# Fitting a helical minibinder to a TetR/AcrR family regulator

A protein surface that mixes leucines and aromatic rings with charged side chains poses a double problem: a binder must cover the nonpolar atoms without shutting polar groups away from water or a partner. The surface here belonged to a TetR/AcrR family transcriptional regulator from Enterobacteriaceae, and the binder was a 79-residue minibinder. All structures and effects on binding were computed rather than measured, and they may be mistaken.

Target sequence: MTAKSILSQHRRPLFMPANMNRPHHARKTRSCSPEKTARTRQQIARAALEEFSAQGFARASISNISKRAGVAKGTVYNYFPTKELLFEAVLKEFIATVRTELESSPRRNGETVKAYLLRVMLPAVRKIDDASTGRARIAHLVMTEGSRFPVIAQAYLREIHQPLQQAMTQLIQEAASAGELKAEQLLCFPCLLLAPNWFGMVYNEVLNPAAPVSTGDLFEAGIGAFFR

Starting binder: SKLTEDQKSAIYILIQDLALQLQILLDAGYFGKDDPDNPDGDGVNIDNPEDREEMEKFAKMLMQLMQQLMQMLKEDEEA

Computed backbone of the complex, before any changes:
């Protein structure tokens, strides 16, 4: 074993020489602004959710997605060369809304974790009870398609489950350090803080859509049981 | 009337989830040994009535949901 490999193991970006990319020639074609590109991706992702929900992952068609989005089929391919990438985009659009809300509503000085969860998370959880938001449809797709198409389950774990679990783990740890945690076993199972969300998504969409339970009420009761 | 295999799998997953949450409440003292004069007692923490009320509310909701899921499995078996 030699010690020389430790000193040379960093990556360096390669830079193209500037004289190979003439700015005037490259700027004659109109390019989309980052804001327009983001709106178009979002538009396509929303249309994709509708198509995946109606047809399932296997039978969903890029042609129908382009029709639903009001864009050319070639435009969809330019943004998302595969259905797998398009499904990832659907998940990213969903989590981006949640992330933006959390980032714009930071925990206040002196605010307990319980108070923070009730102020910020409970309103978001109550949107699961609102069928028009489409949030339960994502869980339904993962449950019905994930075993046949592992890429769907892997995308859900990476884009939704892991970020939410990381955020909840941090809050539970902060509550424990502050003496605010009633049930210390929650440190071992941080995903259970969001278990009422999962229950609501599965029960209301898959098992008993005629008589749904209130996901928000269940989440609120669990916060009361776990936190001071 | 008849549950699909995916629906049965969902029910079992939800029952496991509800059971784990009930176990966490038990470990937190909802059903544990809380009376030093009666270590084999009922396990309810009488010394903190606010915690007891909140835990009892949640445990009742979890048990009701579990009973509904078990009833769905029973009705499927009889169909």
């Amino acid at each position: 074993m030699t010690a020389k490999s430790i000193l040379s193991q960093h990556r360096r970006p390669l830079f193209m020489p500037a004289n190979m990319n003439r700015p005037h020639h490259a700027r004659k074609t109109r390019s989309c602004s980052p804001e327009k590109t983001a709106r178009t991706r979002q538009q396509i992702a929303r249309a994709a959710l509708e198509e995946f929900s109606a047809q399932g992952f296997a039978r969903a068609s890029i042609s129908n997605i382009s029709k639903r989005a009001g864009v050319a089929k070639g435009t969809v391919y330019n943004y998302f060369p595969t259905k797998e990438l398009l499904f990832e985009a659907v998940l990213k659009e969903f989590i981006a809304t949640v992330r933006t809300e959390l980032e714009s509503s930071p925990r206040r000085n002196g605010e307990t974790v319980k108070a923070y969860l009730l102020r910020v998370m409970l309103p978001a959880v109550r949107k699961i009870d609102d069928a028009s938001t489409g949030r339960a449809r994502i869980a339904h797709l993962v449950m019905t398609e994930g075993s046949r198409f592992p890429v769907i389950a892997q995308a859900y774990l990476r884009e939704i489950h892991q970020p939410l679990q990381q955020a909840m783990t941090q809050l539970i740890q902060e509550a424990a350090s502050a003496g605010e945690l009633k049930a210390e076993q929650l440190l071992c199972f941080p995903c259970l803080l969001l278990a009422p969300n999962w229950f609501g998504m599965v029960y209301n969409e898959v098992l008993n859509p005629a008589a749904p339970v209130s996901t928000g009420d269940l989440f609120e009761a669990g916060i009361g049981a776990f936190f001071r | 009337s008849k549950l699909t295999e995916d629906q049965k799998s969902a029910i079992y997953i939800l029952i496991q989830d509800l059971a784990l949450q009930l176990q966490i409440l038990l470990d937190a003292g909802y059903f544990g040994k809380d009376d030093p004069d009666n270590p084999d007692g009922d396990g309810v923490n009488i010394d903190n009535p606010e915690d007891r009320e909140e835990m009892e509310k949640f445990a009742k909701m979890l048990m009701q949901l579990m009973q509904q899921l078990m009833q769905m499995l029973k009705e499927d078996e009889e169909a």

The binder presented two helices to the target. Below, positions up to 79 belong to the binder and all higher numbers to the target. Each variant was made from the running best, initially the starting binder, and compared with it.

## The middle of helix 1

D17G was predicted to weaken binding. Asp17 had only grazed the target's Leu192 and Ala195, and glycine kept just a faint contact with Leu192. Since little packing was lost, the cost may have come from placing a flexible residue with poor helix propensity in the middle of a helix.

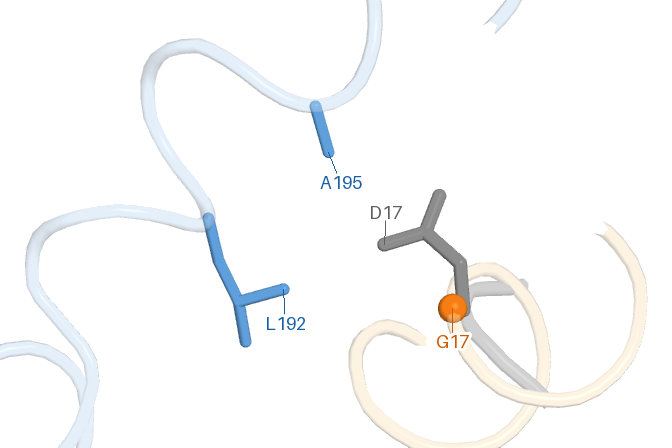
D17G is shown beside the target's Leu192 and Ala195, with the old side chain gray, the new one orange and target residues blue, as in all the close-ups. Throughout, dashed lines are the polar contacts of just the one model drawn; some don't hold up in repeat predictions, and the text doesn't count them.

## The surface around Phe199 and Leu207

The triple replacement I11V/L20M/L65F was far inferior by the score. Ile11 had rested against the target's Leu207, Leu20 against Phe189 and Leu192, and Leu65 against Phe199 and Leu218. The variant could not be placed reliably on the target. All the new side chains were nonpolar, which suggested that shape mattered too, although no single replacement could be blamed.

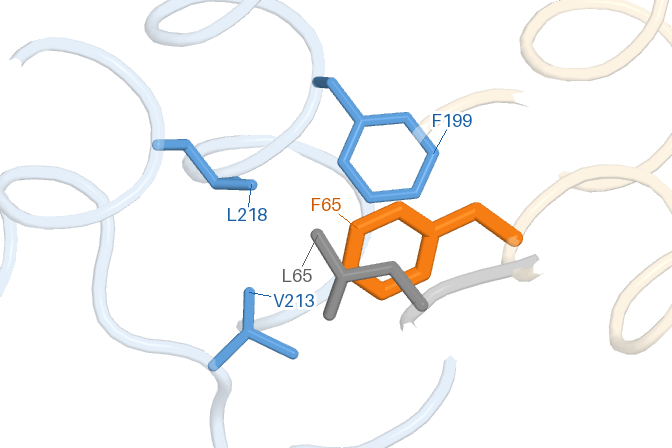
L65F is shown with the target's Phe199, Val213 and Leu218.

M72F, in helix 2, was predicted to weaken binding greatly. Met72 had lain against the target's Leu207, and with phenylalanine there the binding mode became uncertain. A flexible methionine can bend around a neighbor in ways that a rigid ring perhaps could not.

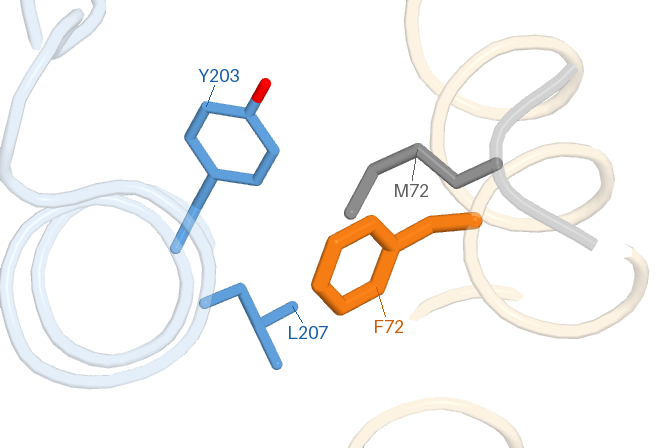
M72F is shown with the target's Tyr203 and Leu207.

By the score, L65S was also far inferior, and it yielded no dependable model of the complex. Serine is small and polar, and would probably have left bare the surface of Phe199 and Leu218 that the binder's Leu65 had covered.

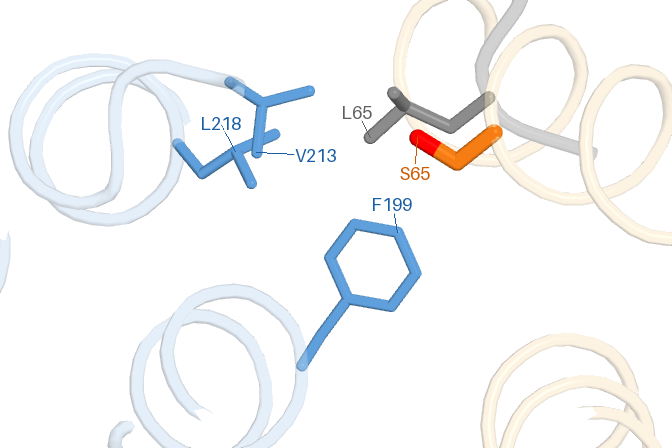
L65S is shown among the target's Phe199, Val213 and Leu218.

Q7F brought a large predicted weakening of binding. Near the start of helix 1, Gln7 had formed a hydrogen bond to the backbone of the target's Val206 while leaning on Leu207. No trustworthy arrangement emerged for the variant. A phenyl ring cannot make that hydrogen bond, so a locating contact may have been lost.

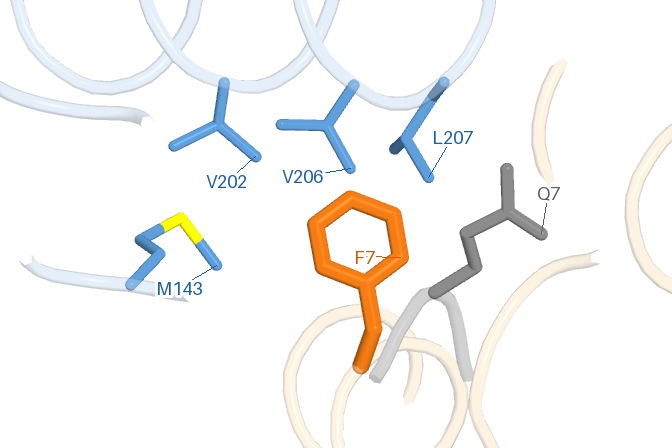
Q7F, laid onto the earlier design's pose, is shown with the target's Met143, Val202, Val206 and Leu207.

L69I changed only a side chain's branching, yet it was far inferior by the score. Leu69 had sat against the target's Phe199 and Tyr203, whereas the isoleucine variant found no well-defined position. Isoleucine branches closer to the backbone, and plausibly met these rings less well.

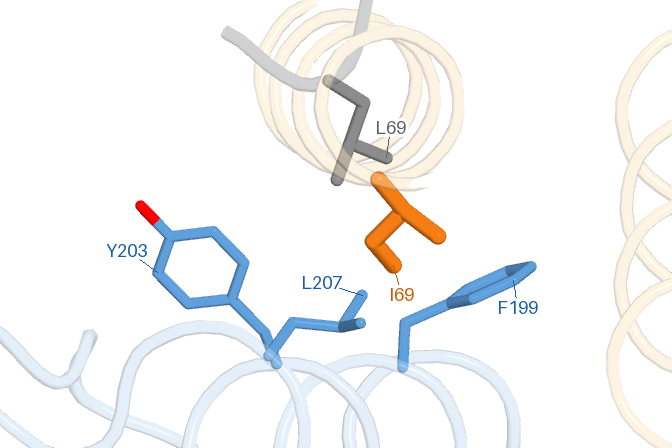
L69I is shown with the target's Phe199, Tyr203 and Leu207.

With L14T, binding was again expected to weaken sharply, and the complex could not be modelled with confidence. Leu14 had reached from helix 1 to the target's Phe199 and Val202. Threonine probably fell short of that patch while presenting a hydroxyl group to nonpolar neighbors. The starting binder remained the running best.

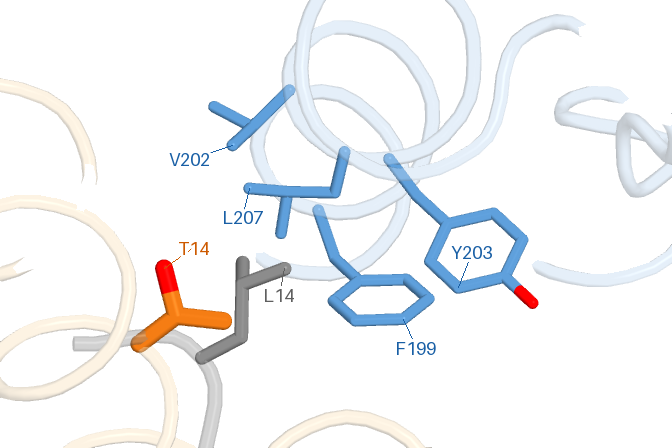
L14T is shown with the target's Phe199, Val202, Tyr203 and Leu207.

## Helix 1 from Gln185 to Phe199

I24V was superior by the score and became the running best. Ile24 had contacted the target's Gln185, Phe189 and Leu192, but valine, one carbon smaller, retained only Gln185. Elsewhere, the binder's Met61 gained a contact with the target's Asp217. The smaller side chain may have let the helices settle more comfortably, though the contacts alone did not explain the gain.

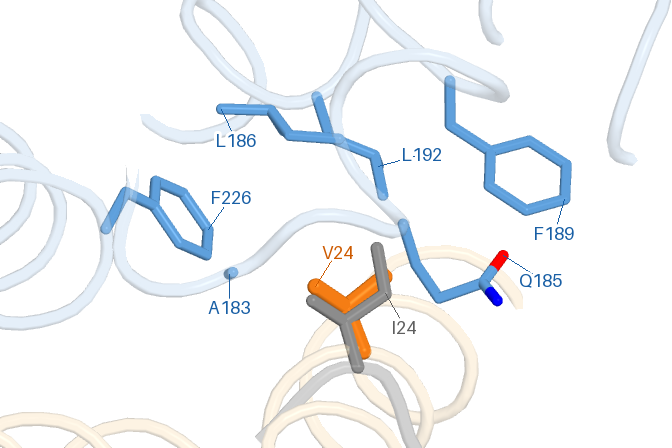
I24V is shown with the target's Ala183, Gln185, Leu186, Phe189, Leu192 and Phe226.

Built on that design, D17L/V24N/M55L was predicted to weaken binding severely. Asp17 had only brushed the target's Leu192 and Ala195, as Met55 had Ala225, while Val24 had rested on Gln185. No reliable complex was obtained. Asparagine brought a polar amide near a largely nonpolar patch, but either new leucine could also have been responsible.

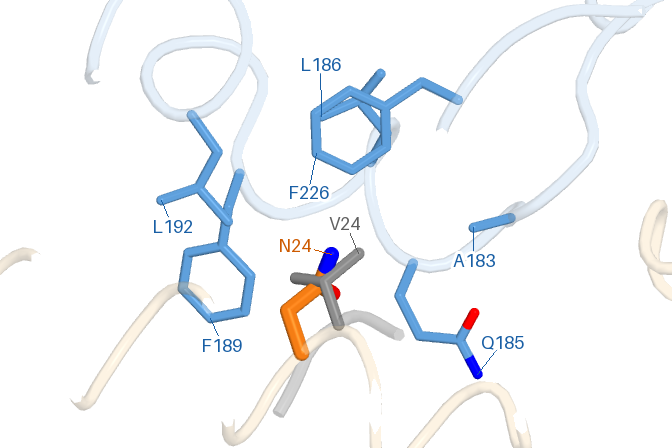
V24N is shown with the target's Ala183, Gln185, Leu186, Phe189, Leu192 and Phe226.

L18R/Q21L/L69R proved far inferior by the score, and its placement was unresolved. Leu18 and Leu69 had both met the target's Phe199, with Leu69 also touching Tyr203, and Gln21 had lain against Leu192. Burying arginines on this uncharged surface would probably be costly, although their effect could not be separated from that of Q21L.

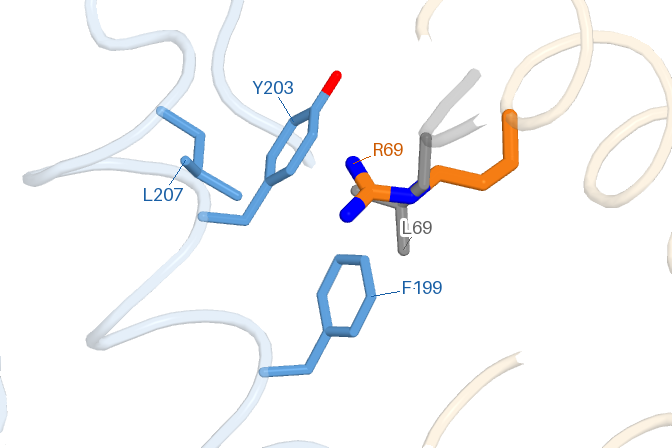
L69R, laid onto the earlier design's pose, is shown with the target's Phe199, Tyr203 and Leu207.

A large predicted weakening of binding also followed L18Y/Q21K/M72E. Leu18 had touched the target's Phe199 and Gln21 its Leu192, while Met72 in the running best lay against Tyr203, Leu207 and Asn208. The variant gave no credible binding mode. It combined a bulkier ring with new charges facing mostly nonpolar partners, and any of these might have disturbed the fit.

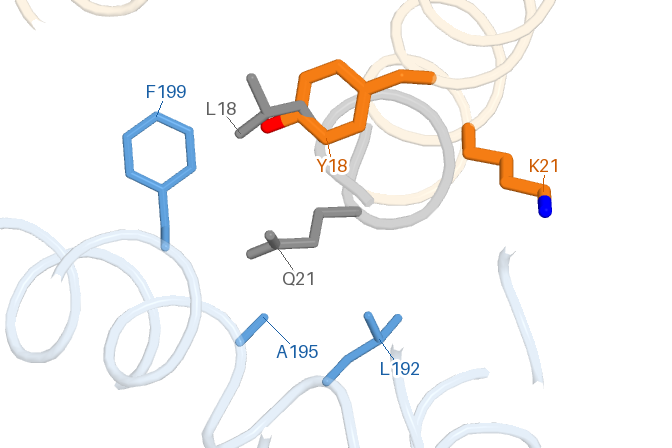
L18Y and Q21K, laid onto the earlier design's pose, are shown with the target's Leu192, Ala195 and Phe199.

## Helix 2 and the target's C-terminal end

D17V/E54Y/L62I was far inferior by the score and left the binder's position in doubt. Asp17 had made only marginal contacts, and Leu62 had scarcely reached the target's Leu218. Glu54, however, had formed salt bridges with Lys114 and Lys182 and touched Gly224. Tyrosine cannot supply that negative charge, which was one likely cause; adding β-branched residues to both helices was another.

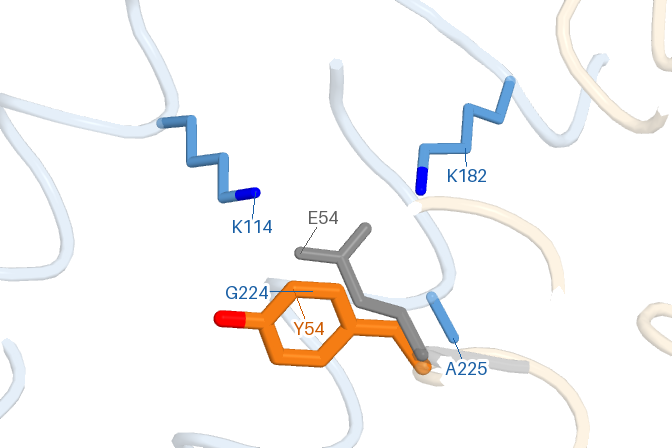
E54Y is shown with the target's Lys114, Lys182, Gly224 and Ala225.

The single replacement M61W was predicted to weaken binding drastically. Met61 had fitted against the target's Asp217, Leu218 and Ala221, and no convincing complex formed with tryptophan. The broad indole ring was presumably too large for the space between the helices.

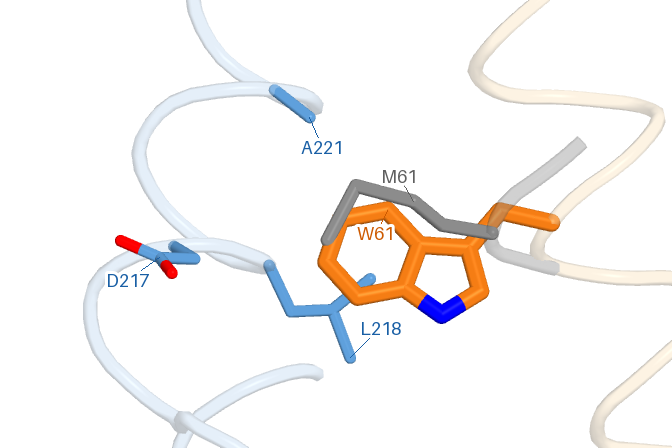
M61W is shown with the target's Asp217, Leu218 and Ala221.

By the score, D40N/D51E/F58Y was superior, and it became the running best, carrying Val24 forward. Position 40, in a loop, made no lasting contact with the target before or after. Asp51 had formed salt bridges with the target's Lys182 and Arg228, whereas Glu51 lay against both without those bridges. Tyr58 kept the contacts of Phe58 with Ala221, Gly222, Ala225 and Phe226 but lost Leu218, and Met61 lost Asp217.

The small glycine and alanines on this target helix leave room for a flat ring, which may explain why either aromatic residue fitted. The contacts did not account for the improvement, however, and no replacement could be credited individually.

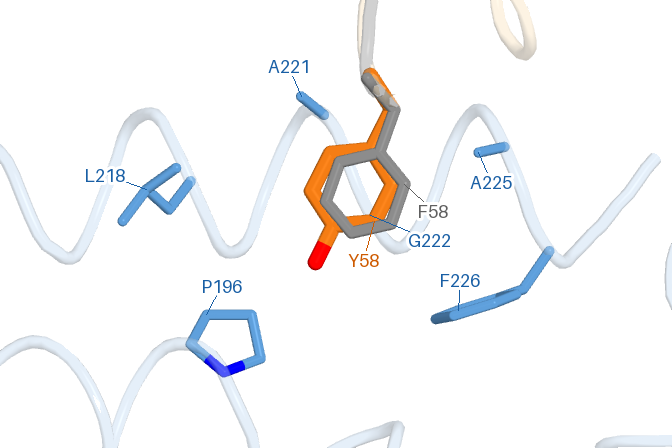
F58Y is shown with the target's Pro196, Leu218, Ala221, Gly222, Ala225 and Phe226.

## The rim and the center of the interface

Q7S/E51D/M72S was predicted to weaken binding greatly. The binder shifted, and Ser7 formed a hydrogen bond to the backbone of the target's Met143, replacing the contacts of Gln7 with Val206 and Leu207. Ser72 still touched Leu207, but Ile11 no longer did. Asp51 regained a salt bridge with Lys182 and lost contact with Arg228, while the binder's Gln68 gained packing against Tyr203. Shortening both side chains near Leu207 may have loosened that end, though neither was tested alone.

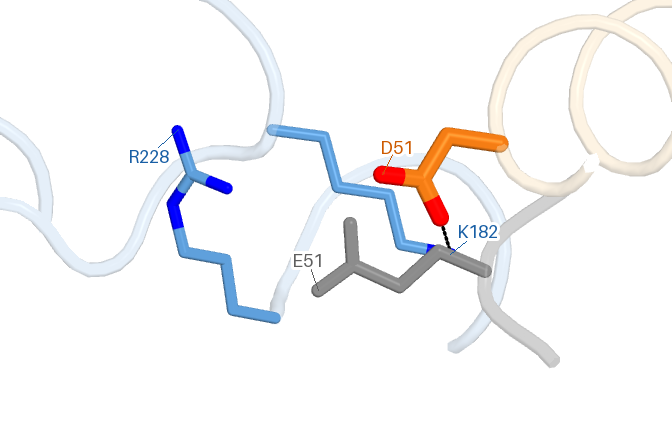
E51D is shown with the target's Lys182 and Arg228.

D27E/L65F/M70Q was far inferior by the score, despite added contacts. Glu27 kept the packing of Asp27 against the target's Gln185 and added a hydrogen bond. Phe65 reached Val213 as well as Phe199 and Leu218, Gln7 gained packing against Val206, and position 70 had no steady target contact in either form. The contacts did not explain the loss. Both variants containing L65F fared poorly, hinting at crowding, but each carried other replacements.

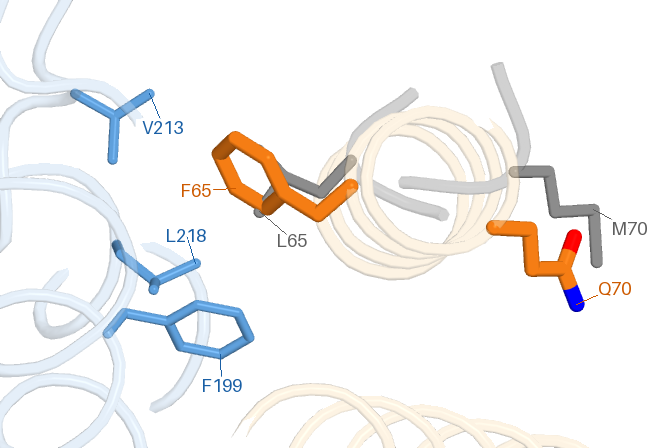
L65F and M70Q are shown with the target's Phe199, Val213 and Leu218.

## What the target asks of a binder

The best design overall carried I24V/D40N/D51E/F58Y. It was far superior to the starting binder by the score, and its interface was predicted with confidence.

Final binder: SKLTEDQKSAIYILIQDLALQLQVLLDAGYFGKDDPDNPNGDGVNIDNPEEREEMEKYAKMLMQLMQQLMQMLKEDEEA

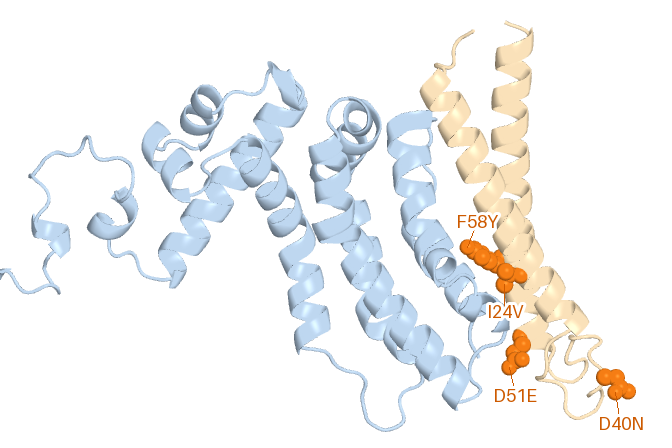
The whole final complex is shown with the target pale blue, the binder pale orange and the side chains that differ from the start as orange spheres.

The predictions favored a closely fitted nonpolar center, with the binder's Leu14, Leu18, Leu65 and Leu69 gathered around the target's Phe199. Single replacements supported leucine at 14, 65 and 69, flexible methionine at 61 and 72, and glutamine at 7, where it bonded to the target's Val206 backbone. At position 24, valine was preferred to isoleucine.

With less direct evidence, the predictions also favored an aromatic ring at 58 over the target's Gly222 and Ala225, and acidic residues at 51 and 54 facing its lysines and arginine. They argued against glycine at 17, large rings at 7, 61 and 72, small polar residues at 14 and 65, isoleucine at 69, and probably charges near the target's Phe199. Side chains of suitable shape appeared to matter more than additional contacts.